Scientist: The target is a bacterial two-component system response regulator: MKILIVEDDISFATSMKKSIQTWGHKVEKSKTGKAALKKIQQEKFDLVLLDIYLPDYKGYELIPQFKAIWPDIGIVTMTHHNYKNLELRVRQQKILFYMIKPFKTEELKVLLDHISQKCF

The starting binder is an antibody Fv: VH: QVQLQESGPGLVKPSETLSLTCTVSGGSVGFSFFYWGWIRQPPGKGLEWIGSILASGDTYYNPSLKSRVTISVDTSKNQFSLKMNSMTAADTAVYYCARGFSFNYGGSREYLGGDLEYWGQGTLVTVSS VL: QSALTQPPSVSGAPGQRVAISCTGSSANIGAGNEVHWYQQLPRTAPKLLIYGNSKRPSGVPDRFSGSQSGTSASLVITGLQPEDEADYFCQSYDSIEEYVVFGTGTKVTVL

Computed backbone of the complex, before any changes:
Amino acid sequence: MKILIVEDDISFATSMKKSIQTWGHKVEKSKTGKAALKKIQQEKFDLVLLDIYLPDYKGYELIPQFKAIWPDIGIVTMTHHNYKNLELRVRQQKILFYMIKPFKTEELKVLLDHISQKCF
Amino acid sequence: QVQLQESGPGLVKPSETLSLTCTVSGGSVGFSFFYWGWIRQPPGKGLEWIGSILASGDTYYNPSLKSRVTISVDTSKNQFSLKMNSMTAADTAVYYCARGFSFNYGGSREYLGGDLEYWGQGTLVTVSS
Amino acid sequence: QSALTQPPSVSGAPGQRVAISCTGSSANIGAGNEVHWYQQLPRTAPKLLIYGNSKRPSGVPDRFSGSQSGTSASLVITGLQPEDEADYFCQSYDSIEEYVVFGTGTKVTVL
């Protein structure tokens, strides 16, 4: 898969990118929602790993914009916040999964393997 | 490769409690995006969903069975279990454990509505005096 | 709670086309919930055949196809083979009563 990581924590984003590349995927990263929109306009991604809280956007404000460009784009959201109202709002935008941080590297690997097999 | 195996007694007396365990190998019961289900099939009949459990311990039960069913997960043993109280002859069936994926994609809005890709071989439970 | 309705049996000669209906309601298939299909060979566990209405897992031949419209779904087997003789079950989800629902099952006989 071709995957975009949208995450403002540089250390976490870099660690995820390295792991995901080792698993055989093509990976790019963006630190802001604006940078992510620019990348998605320039090329097709199969999947976005999207932090809900970014310096310039709430991640759920980006999902409709991503889908307007690529209607079949897969979205997995990530957040430290386990609020039912936030989860419900995000899930209404037809995402693949809502992940709560922190999560294990192995858990992310199994999730991406499953998405690759079932969705693409 | 993920494999599921049911274990427990093949014979249960009427009014007693059924206790079954599903042992998972080649995968983890602890991942948040899988749900672990119990399904039964009376001999020569169709499939009936009994209930499911997430790694969180959250449980979902068939409304017609809910009053006598308990499903639990033990992440340290990589197992999940079924208890069903007050067994009768009508509960004689092959019991399967299965793994589903909790997607919110492809038009389904319910994470319980995912496909069951991995099944155990099944275990026949007979209820007889 | 009710099961999804399937014909009890269908039959065809080798090479022919058979179709299996799966009829639900506004609470399940009609609520936009996906349909999955399972093949069950004699004395074996069900095996996932079709998921997400129409998607095939790796290793399932393209002669198996699924579709959904309104409150119903259909499994089509083209080029019927002797090894396709099995029981077939559909599955969906009831959004009103919140439970996993299976179809009544269809026996496919190859003549």
């Amino acid at each position: 898969m071709k995957i975009l990581i949208v995450e403002d924590d540089i250390s976490f984003a870099t660690s995820m990118k390295k792991s995901i590349q080792t698993w055989g995927h093509k990976v790019e990263k963006s630190k802001t929602g604006k940078a992510a929109l620019k990348k998605i306009q320039q090329e097709k991604f199969d999947l976005v790993l999207l932090d809900i809280y970014l310096p310039d956007y709430k991640g759920y404000e980006l999902i409709p914009q991503f889908k307007a460009i690529w209607p079949d784009i897969g979205i997995v959201t990530m957040t430290h916040h386990n609020y039912k109202n936030l989860e419900l709002r995000v899930r209404q935008q037809k995402i693949l999964f809502y992940m709560i941080k922190p999560f294990k590297t192995e858990e992310l690997k199994v999730l991406l393997d499953h998405i690759s097999q079932k969705c693409f | 490769q993920v494999q599921l195996q049911e274990s427990g007694p093949g014979l249960v007396k009427p009014s007693e409690t059924l206790s079954l365990t599903c042992t998972v190998s080649g995968g983890s019961v602890g991942f948040s995006f899988f749900y672990w289900g119990w399904i039964r099939q009376p001999p020569g009949k169709g499939l009936e969903w009994i209930g499911s459990i997430l790694a969180s311990g959250d449980t979902y039960y068939n409304p017609s069975l809910k009053s006598r069913v308990t499903i639990s997960v033990d992440t340290s043993k990589n197992q999940f279990s079924l208890k069903m109280n007050s067994m009768t002859a009508a509960d004689t069936a092959v019991y399967y454990c299965a793994r589903g994926f909790s997607f919110n994609y492809g038009g389904s809005r319910e994470y319980l509505g995912g496909d069951l890709e991995y099944w155990g071989q099944g275990t026949l439970v007979t209820v007889s005096s | 709670q009710s099961a999804l309705t399937q014909p009890p049996s269908v039959s065809g000669a080798p090479g022919q086309r058979v179709a299996i209906s799966c009829t639900g309601s506004s609470a399940n298939i009609g609520a936009g919930n996906e349909v999955h299909w399972y093949q069950q060979l004699p004395r074996t566990a069900p095996k996932l055949l079709i998921y997400g209405n129409s998607k095939r897992p790796s290793g399932v031949p393209d002669r198996f196809s699924g579709s959904q419209s309104g409150t119903s779904a259909s499994l089509v087997i083209t080029g019927l083979q002797p090894e396709d003789e099995a029981d077939y079950f559909c599955q969906s989800y009831d959004s009103i009563e919140e439970y996993v629902v299976f179809g009544t099952g269809t026996k496919v006989t190859v003549l």

Where do they meet?

Colleague: The site combines a target helix, bearing Glu107, Val110, Leu111, His114 and Lys118, with a loop and strand around Leu96 and Phe97. CDR-H1 and CDR-H3 cover it largely with aromatic side chains. All structures and binding effects here are computed, not measured in a laboratory. Numbering is sequential along each chain, and binder residues are marked VH or VL.

Scientist: VL Tyr51, in the framework, lies against target Lys118. What does VL Tyr51Glu do?

Colleague: It is predicted to be neutral. The glutamate forms a salt bridge with target Lys118, but the pose shifts and VH Glu117 loses its own bridge to that lysine, so one may simply replace the other. The starting design remains the reference, meaning the best so far.

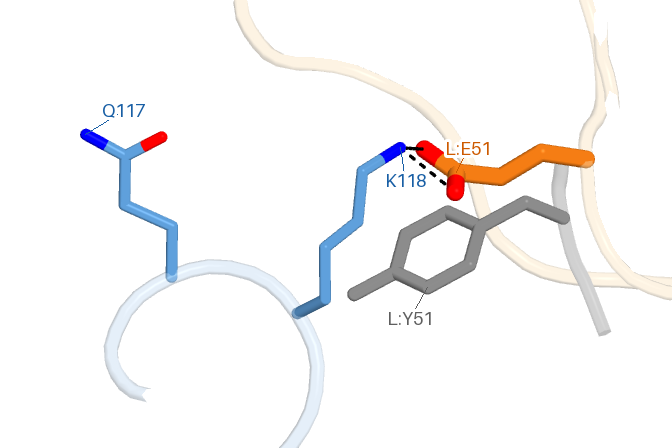
VL Tyr51Glu beside target Gln117 and Lys118, with the old side chain gray, the new one orange and target residues blue. The close-ups each come from a single predicted structure, whose polar contacts are dashed; only those that persist from model to model count as bonds in the text.

Scientist: VH Asn104 in CDR-H3 touches target Arg91 and makes a backbone-to-backbone hydrogen bond with target Leu96. What about VH Asn104Arg?

Colleague: Predicted binding is about the same, and the reference stays. Arginine pairs with target Glu87 and contacts Arg91 and Phe97, but the backbone bond disappears, perhaps cancelling the gain.

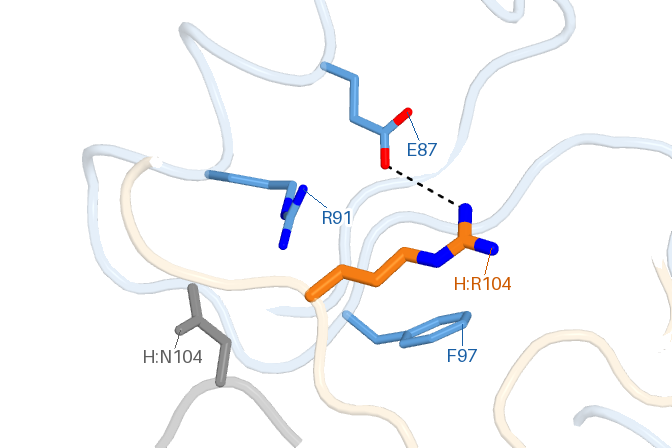
VH Asn104Arg with target Glu87, Arg91 and Phe97, the old binder superimposed on the new pose.

Scientist: Its neighbour, VH Tyr105, rests against target Leu96. How does VH Tyr105Phe fare?

Colleague: This candidate is predicted to be neutral and is set aside. Without the hydroxyl, the ring has no stable target contact, which suggests the original contact contributes little.

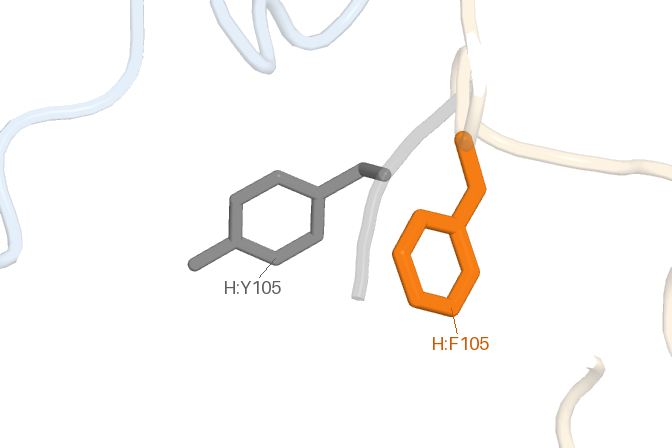
VH Tyr105Phe, with the old binder overlaid on the new pose and no target residue near enough to draw.

Scientist: And VH Tyr105Asp, putting an acid where that ring meets target Leu96?

Colleague: Again the prediction is neutral, so tyrosine stays. Aspartate only grazes target Lys94, with no salt bridge. The position appears tolerant of very different side chains.

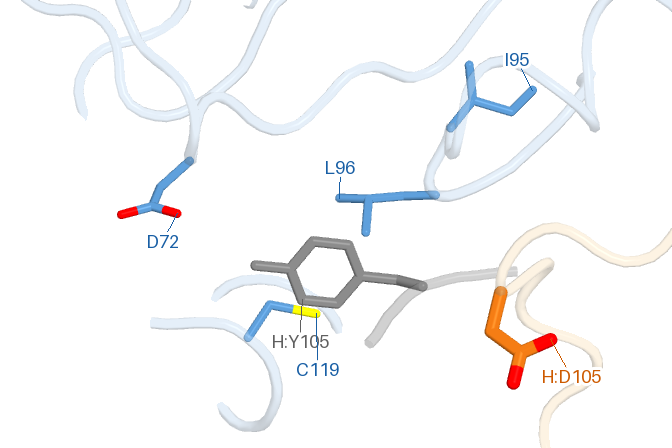
VH Tyr105Asp with target Asp72, Ile95, Leu96 and Cys119.

Scientist: Back at the tyrosine against target Lys118, what does VL Tyr51Asn do?

Colleague: It leaves predicted binding essentially unchanged and is not kept. The shorter amide hardly reaches the lysine. With glutamate also tolerated, the ring seems dispensable here.

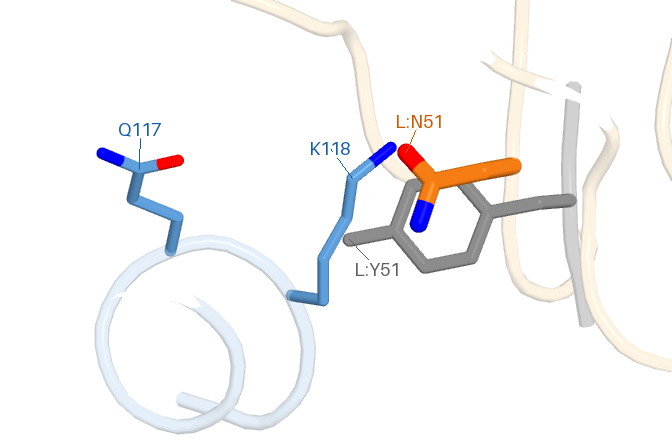
VL Tyr51Asn with target Gln117 and Lys118.

Scientist: What if VH Tyr105Arg replaces the ring beside target Leu96 with a positive charge?

Colleague: That candidate is predicted to bind more tightly and becomes the reference. The arginine has no persistent target partner in this model, so the contacts do not explain the gain.

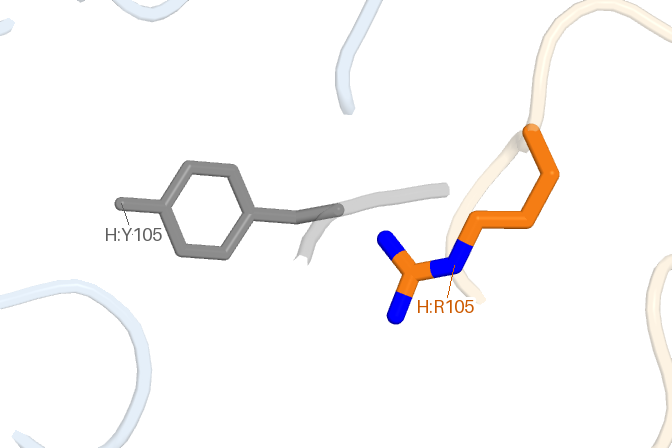
VH Tyr105Arg, with the old binder superimposed on the new pose and no target residue within drawing range.

Scientist: VH Asp115 in CDR-H3 forms a salt bridge with target Lys118. What happens with VH Asp115Asn?

Colleague: The swap is predicted to be deleterious, so aspartate stays. Asparagine merely brushes the lysine, and VH Ser32 loses a contact with target Phe97. Since the amide is nearly the same size as the acid, the missing charge is the likely cause.

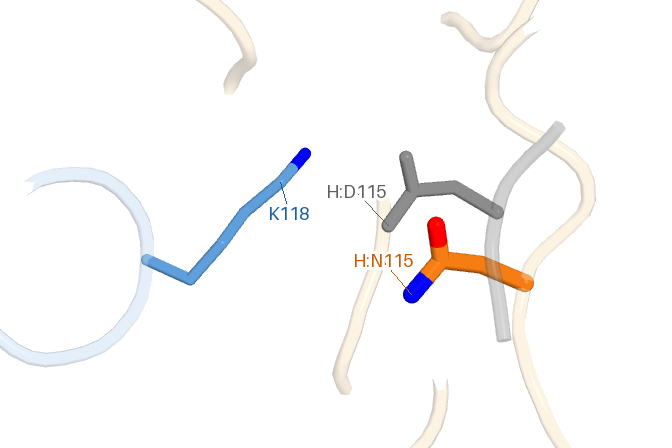
VH Asp115Asn with target Lys118.

Scientist: In the reference, VH Phe103 touches target Leu96, His114, Ile115 and Cys119. What about VH Phe103Val?

Colleague: It is predicted to be beneficial and joins VH Arg105 in the reference. Valine keeps only the contact with target Leu96, and VH Asn104 loses touch with target Arg91 and Ile95. However, VH Asp58 in CDR-H2 gains a salt bridge to target Lys84. A smaller hydrophobic residue may let the binder settle differently, which could outweigh the local losses.

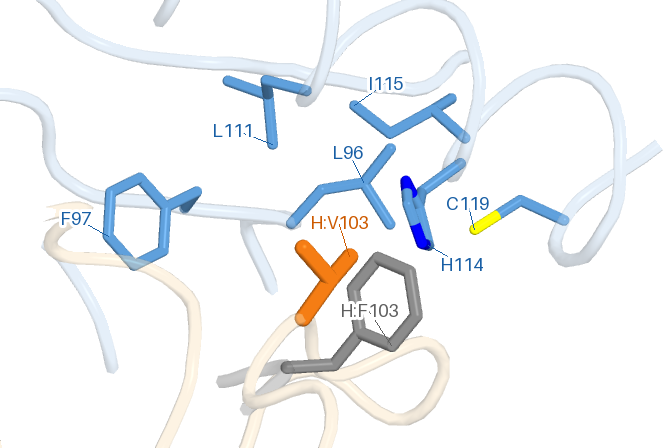
VH Phe103Val with target Leu96, Phe97, Leu111, His114, Ile115 and Cys119.

Scientist: Nearby, VH Phe101 contacts target Leu111, His114 and Lys118. How does VH Phe101Leu compare?

Colleague: This candidate is predicted to bind more weakly and is dropped. Leucine reaches only target His114. It is still hydrophobic, but probably lacks the reach and flat surface needed to span this stretch of helix.

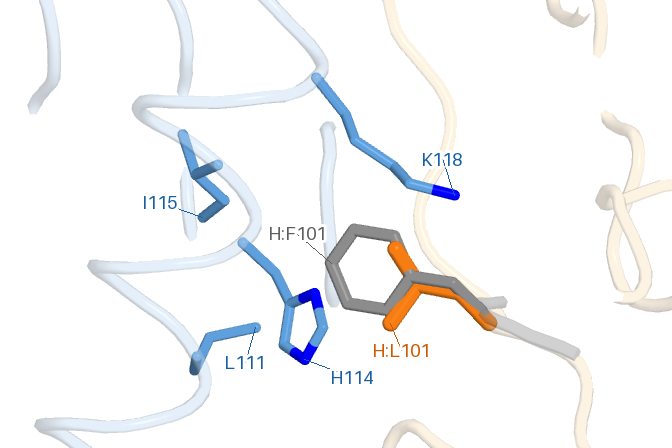
VH Phe101Leu with target Leu111, His114, Ile115 and Lys118.

Scientist: VH Gly30 in CDR-H1 just skims target Glu107. What does VH Gly30Leu do?

Colleague: The predicted effect is deleterious, and glycine stays. Leucine finds no lasting partner, while VH Ser32 loses target Phe97 and VH Asp58 loses its bridge to target Lys84. Glycine permits backbone shapes that other residues resist, so the swap may disturb how the loop sits.

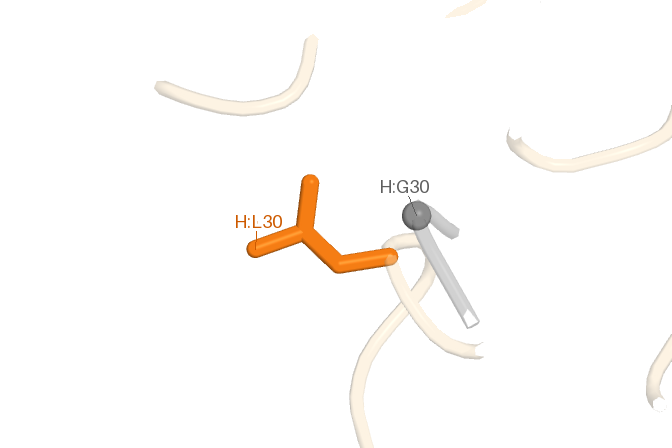
VH Gly30Leu, with no target residue close enough to show.

Scientist: VH Arg105 now hydrogen-bonds to the backbone of target Lys118. What about VH Arg105Asn?

Colleague: It is predicted to be neutral, leaving the reference as it is. Asparagine gives up that bond and makes only glancing contact with target Lys94, Ile95 and Leu96, so the bond appears to matter little.

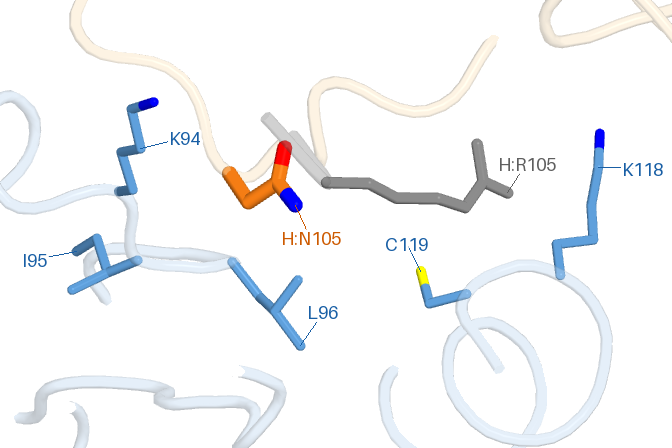
VH Arg105Asn with target Lys94, Ile95, Leu96, Lys118 and Cys119.

Scientist: VH Ser32 touches target Phe97 and hydrogen-bonds to target Glu107 through both its backbone and its side chain. How does VH Ser32Val fare?

Colleague: Weaker binding is predicted, so the swap is not carried forward. Valine still meets target Phe97, but both hydrogen bonds are gone. It has no hydroxyl to donate, and its branching close to the main chain may also disrupt the backbone bond.

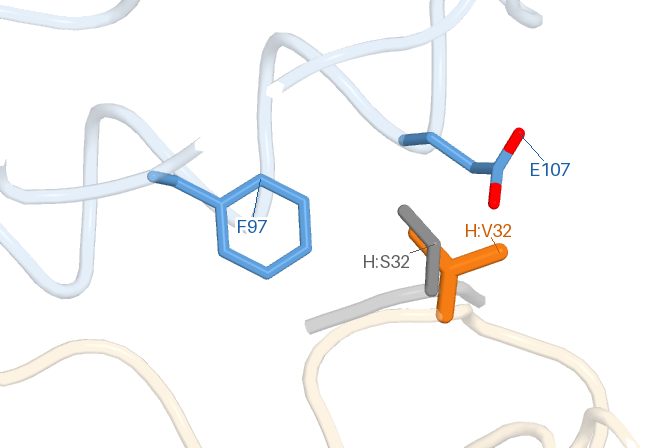
VH Ser32Val with target Phe97 and Glu107.

Scientist: What if VH Arg105Tyr restores the original residue in place of the arginine bonded to target Lys118?

Colleague: The reversal is predicted to be neutral, and arginine stays. Tyrosine now hydrogen-bonds to target His114 and lies against it, Lys118 and Cys119. These differ from its starting contacts, so arginine's earlier advantage may depend on context, since VH Val103 is now present.

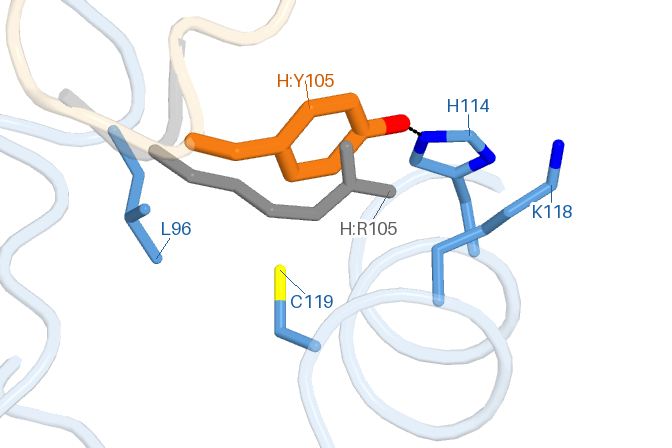
VH Arg105Tyr with target Leu96, His114, Lys118 and Cys119.

Scientist: And VH Ser32Gln, at the serine that engages target Phe97 and Glu107?

Colleague: This candidate is predicted to bind more tightly and becomes the reference. Glutamine keeps the backbone bond to target Glu107 and the Phe97 contact, then reaches target Ile100, touching it and hydrogen-bonding to its backbone. The side-chain bond to target Glu107 goes, VH Phe34 loses target Val110, and VH Arg105 approaches the like charge of target Lys118. Anchoring a longer polar side chain to the strand plausibly outweighs those costs.

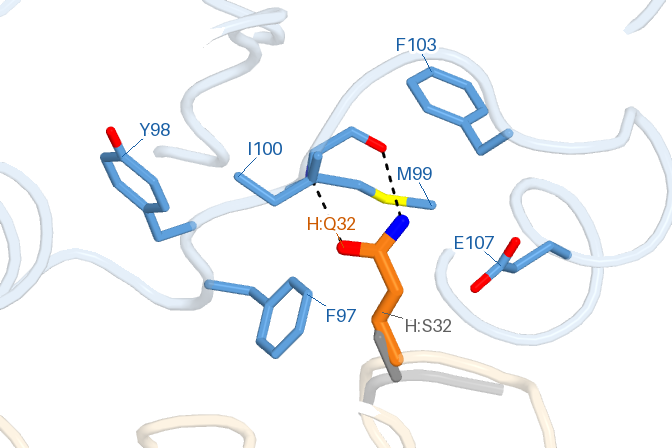
VH Ser32Gln with target Phe97, Tyr98, Met99, Ile100, Phe103 and Glu107.

Scientist: VH Phe31 lies across target Glu106, Glu107 and Val110. What does VH Phe31Gln do?

Colleague: It is predicted to be strongly deleterious, so phenylalanine stays. Glutamine retains only target Glu107. VH Arg105 no longer sits close to target Lys118, but any relief fails to compensate. The ring probably buries the valine and the nonpolar stems of the glutamates in a way a flexible amide cannot.

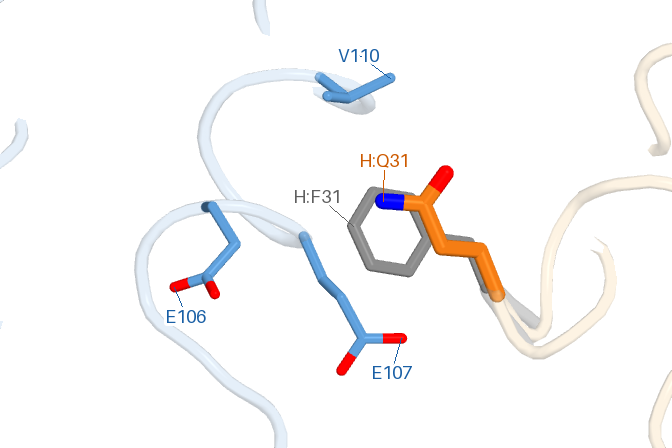
VH Phe31Gln with target Glu106, Glu107 and Val110.

Scientist: Which design is best overall?

Colleague: The one carrying VH Ser32Gln/Phe103Val/Tyr105Arg. It is predicted to bind far more tightly than the start, and its interface is modelled with confidence.

Its sequence is: VH: QVQLQESGPGLVKPSETLSLTCTVSGGSVGFQFFYWGWIRQPPGKGLEWIGSILASGDTYYNPSLKSRVTISVDTSKNQFSLKMNSMTAADTAVYYCARGFSVNRGGSREYLGGDLEYWGQGTLVTVSS VL: QSALTQPPSVSGAPGQRVAISCTGSSANIGAGNEVHWYQQLPRTAPKLLIYGNSKRPSGVPDRFSGSQSGTSASLVITGLQPEDEADYFCQSYDSIEEYVVFGTGTKVTVL

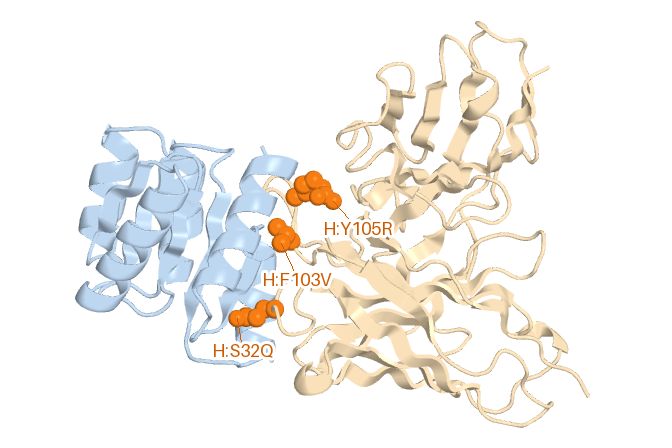
The whole final complex, with the target pale blue, the binder pale orange and side chains that differ from the start as orange spheres.

Scientist: So what does this target want from a binder?

Colleague: The predictions favor aromatic rings at VH 31 and VH 101, covering the target helix around Val110 and His114. VH Phe33 also lies between helix and strand, though no swap tests it. At VH 32 they favor glutamine, which reaches the backbone of target Ile100 while preserving the main-chain bond to Glu107. At VH 103 they prefer compact valine to phenylalanine against target Leu96, and at VH 115 an acid to pair with target Lys118. The salt bridges from VH Asp58 and VH Glu117 are present but not directly tested.

VL 51 and VH 105 look tolerant, with arginine at the latter helping only in the earlier context. The predictions argue against leucine in place of VH Gly30, valine at VH 32, neutralizing VH Asp115, and removing the ring of VH Phe101 or, above all, VH Phe31.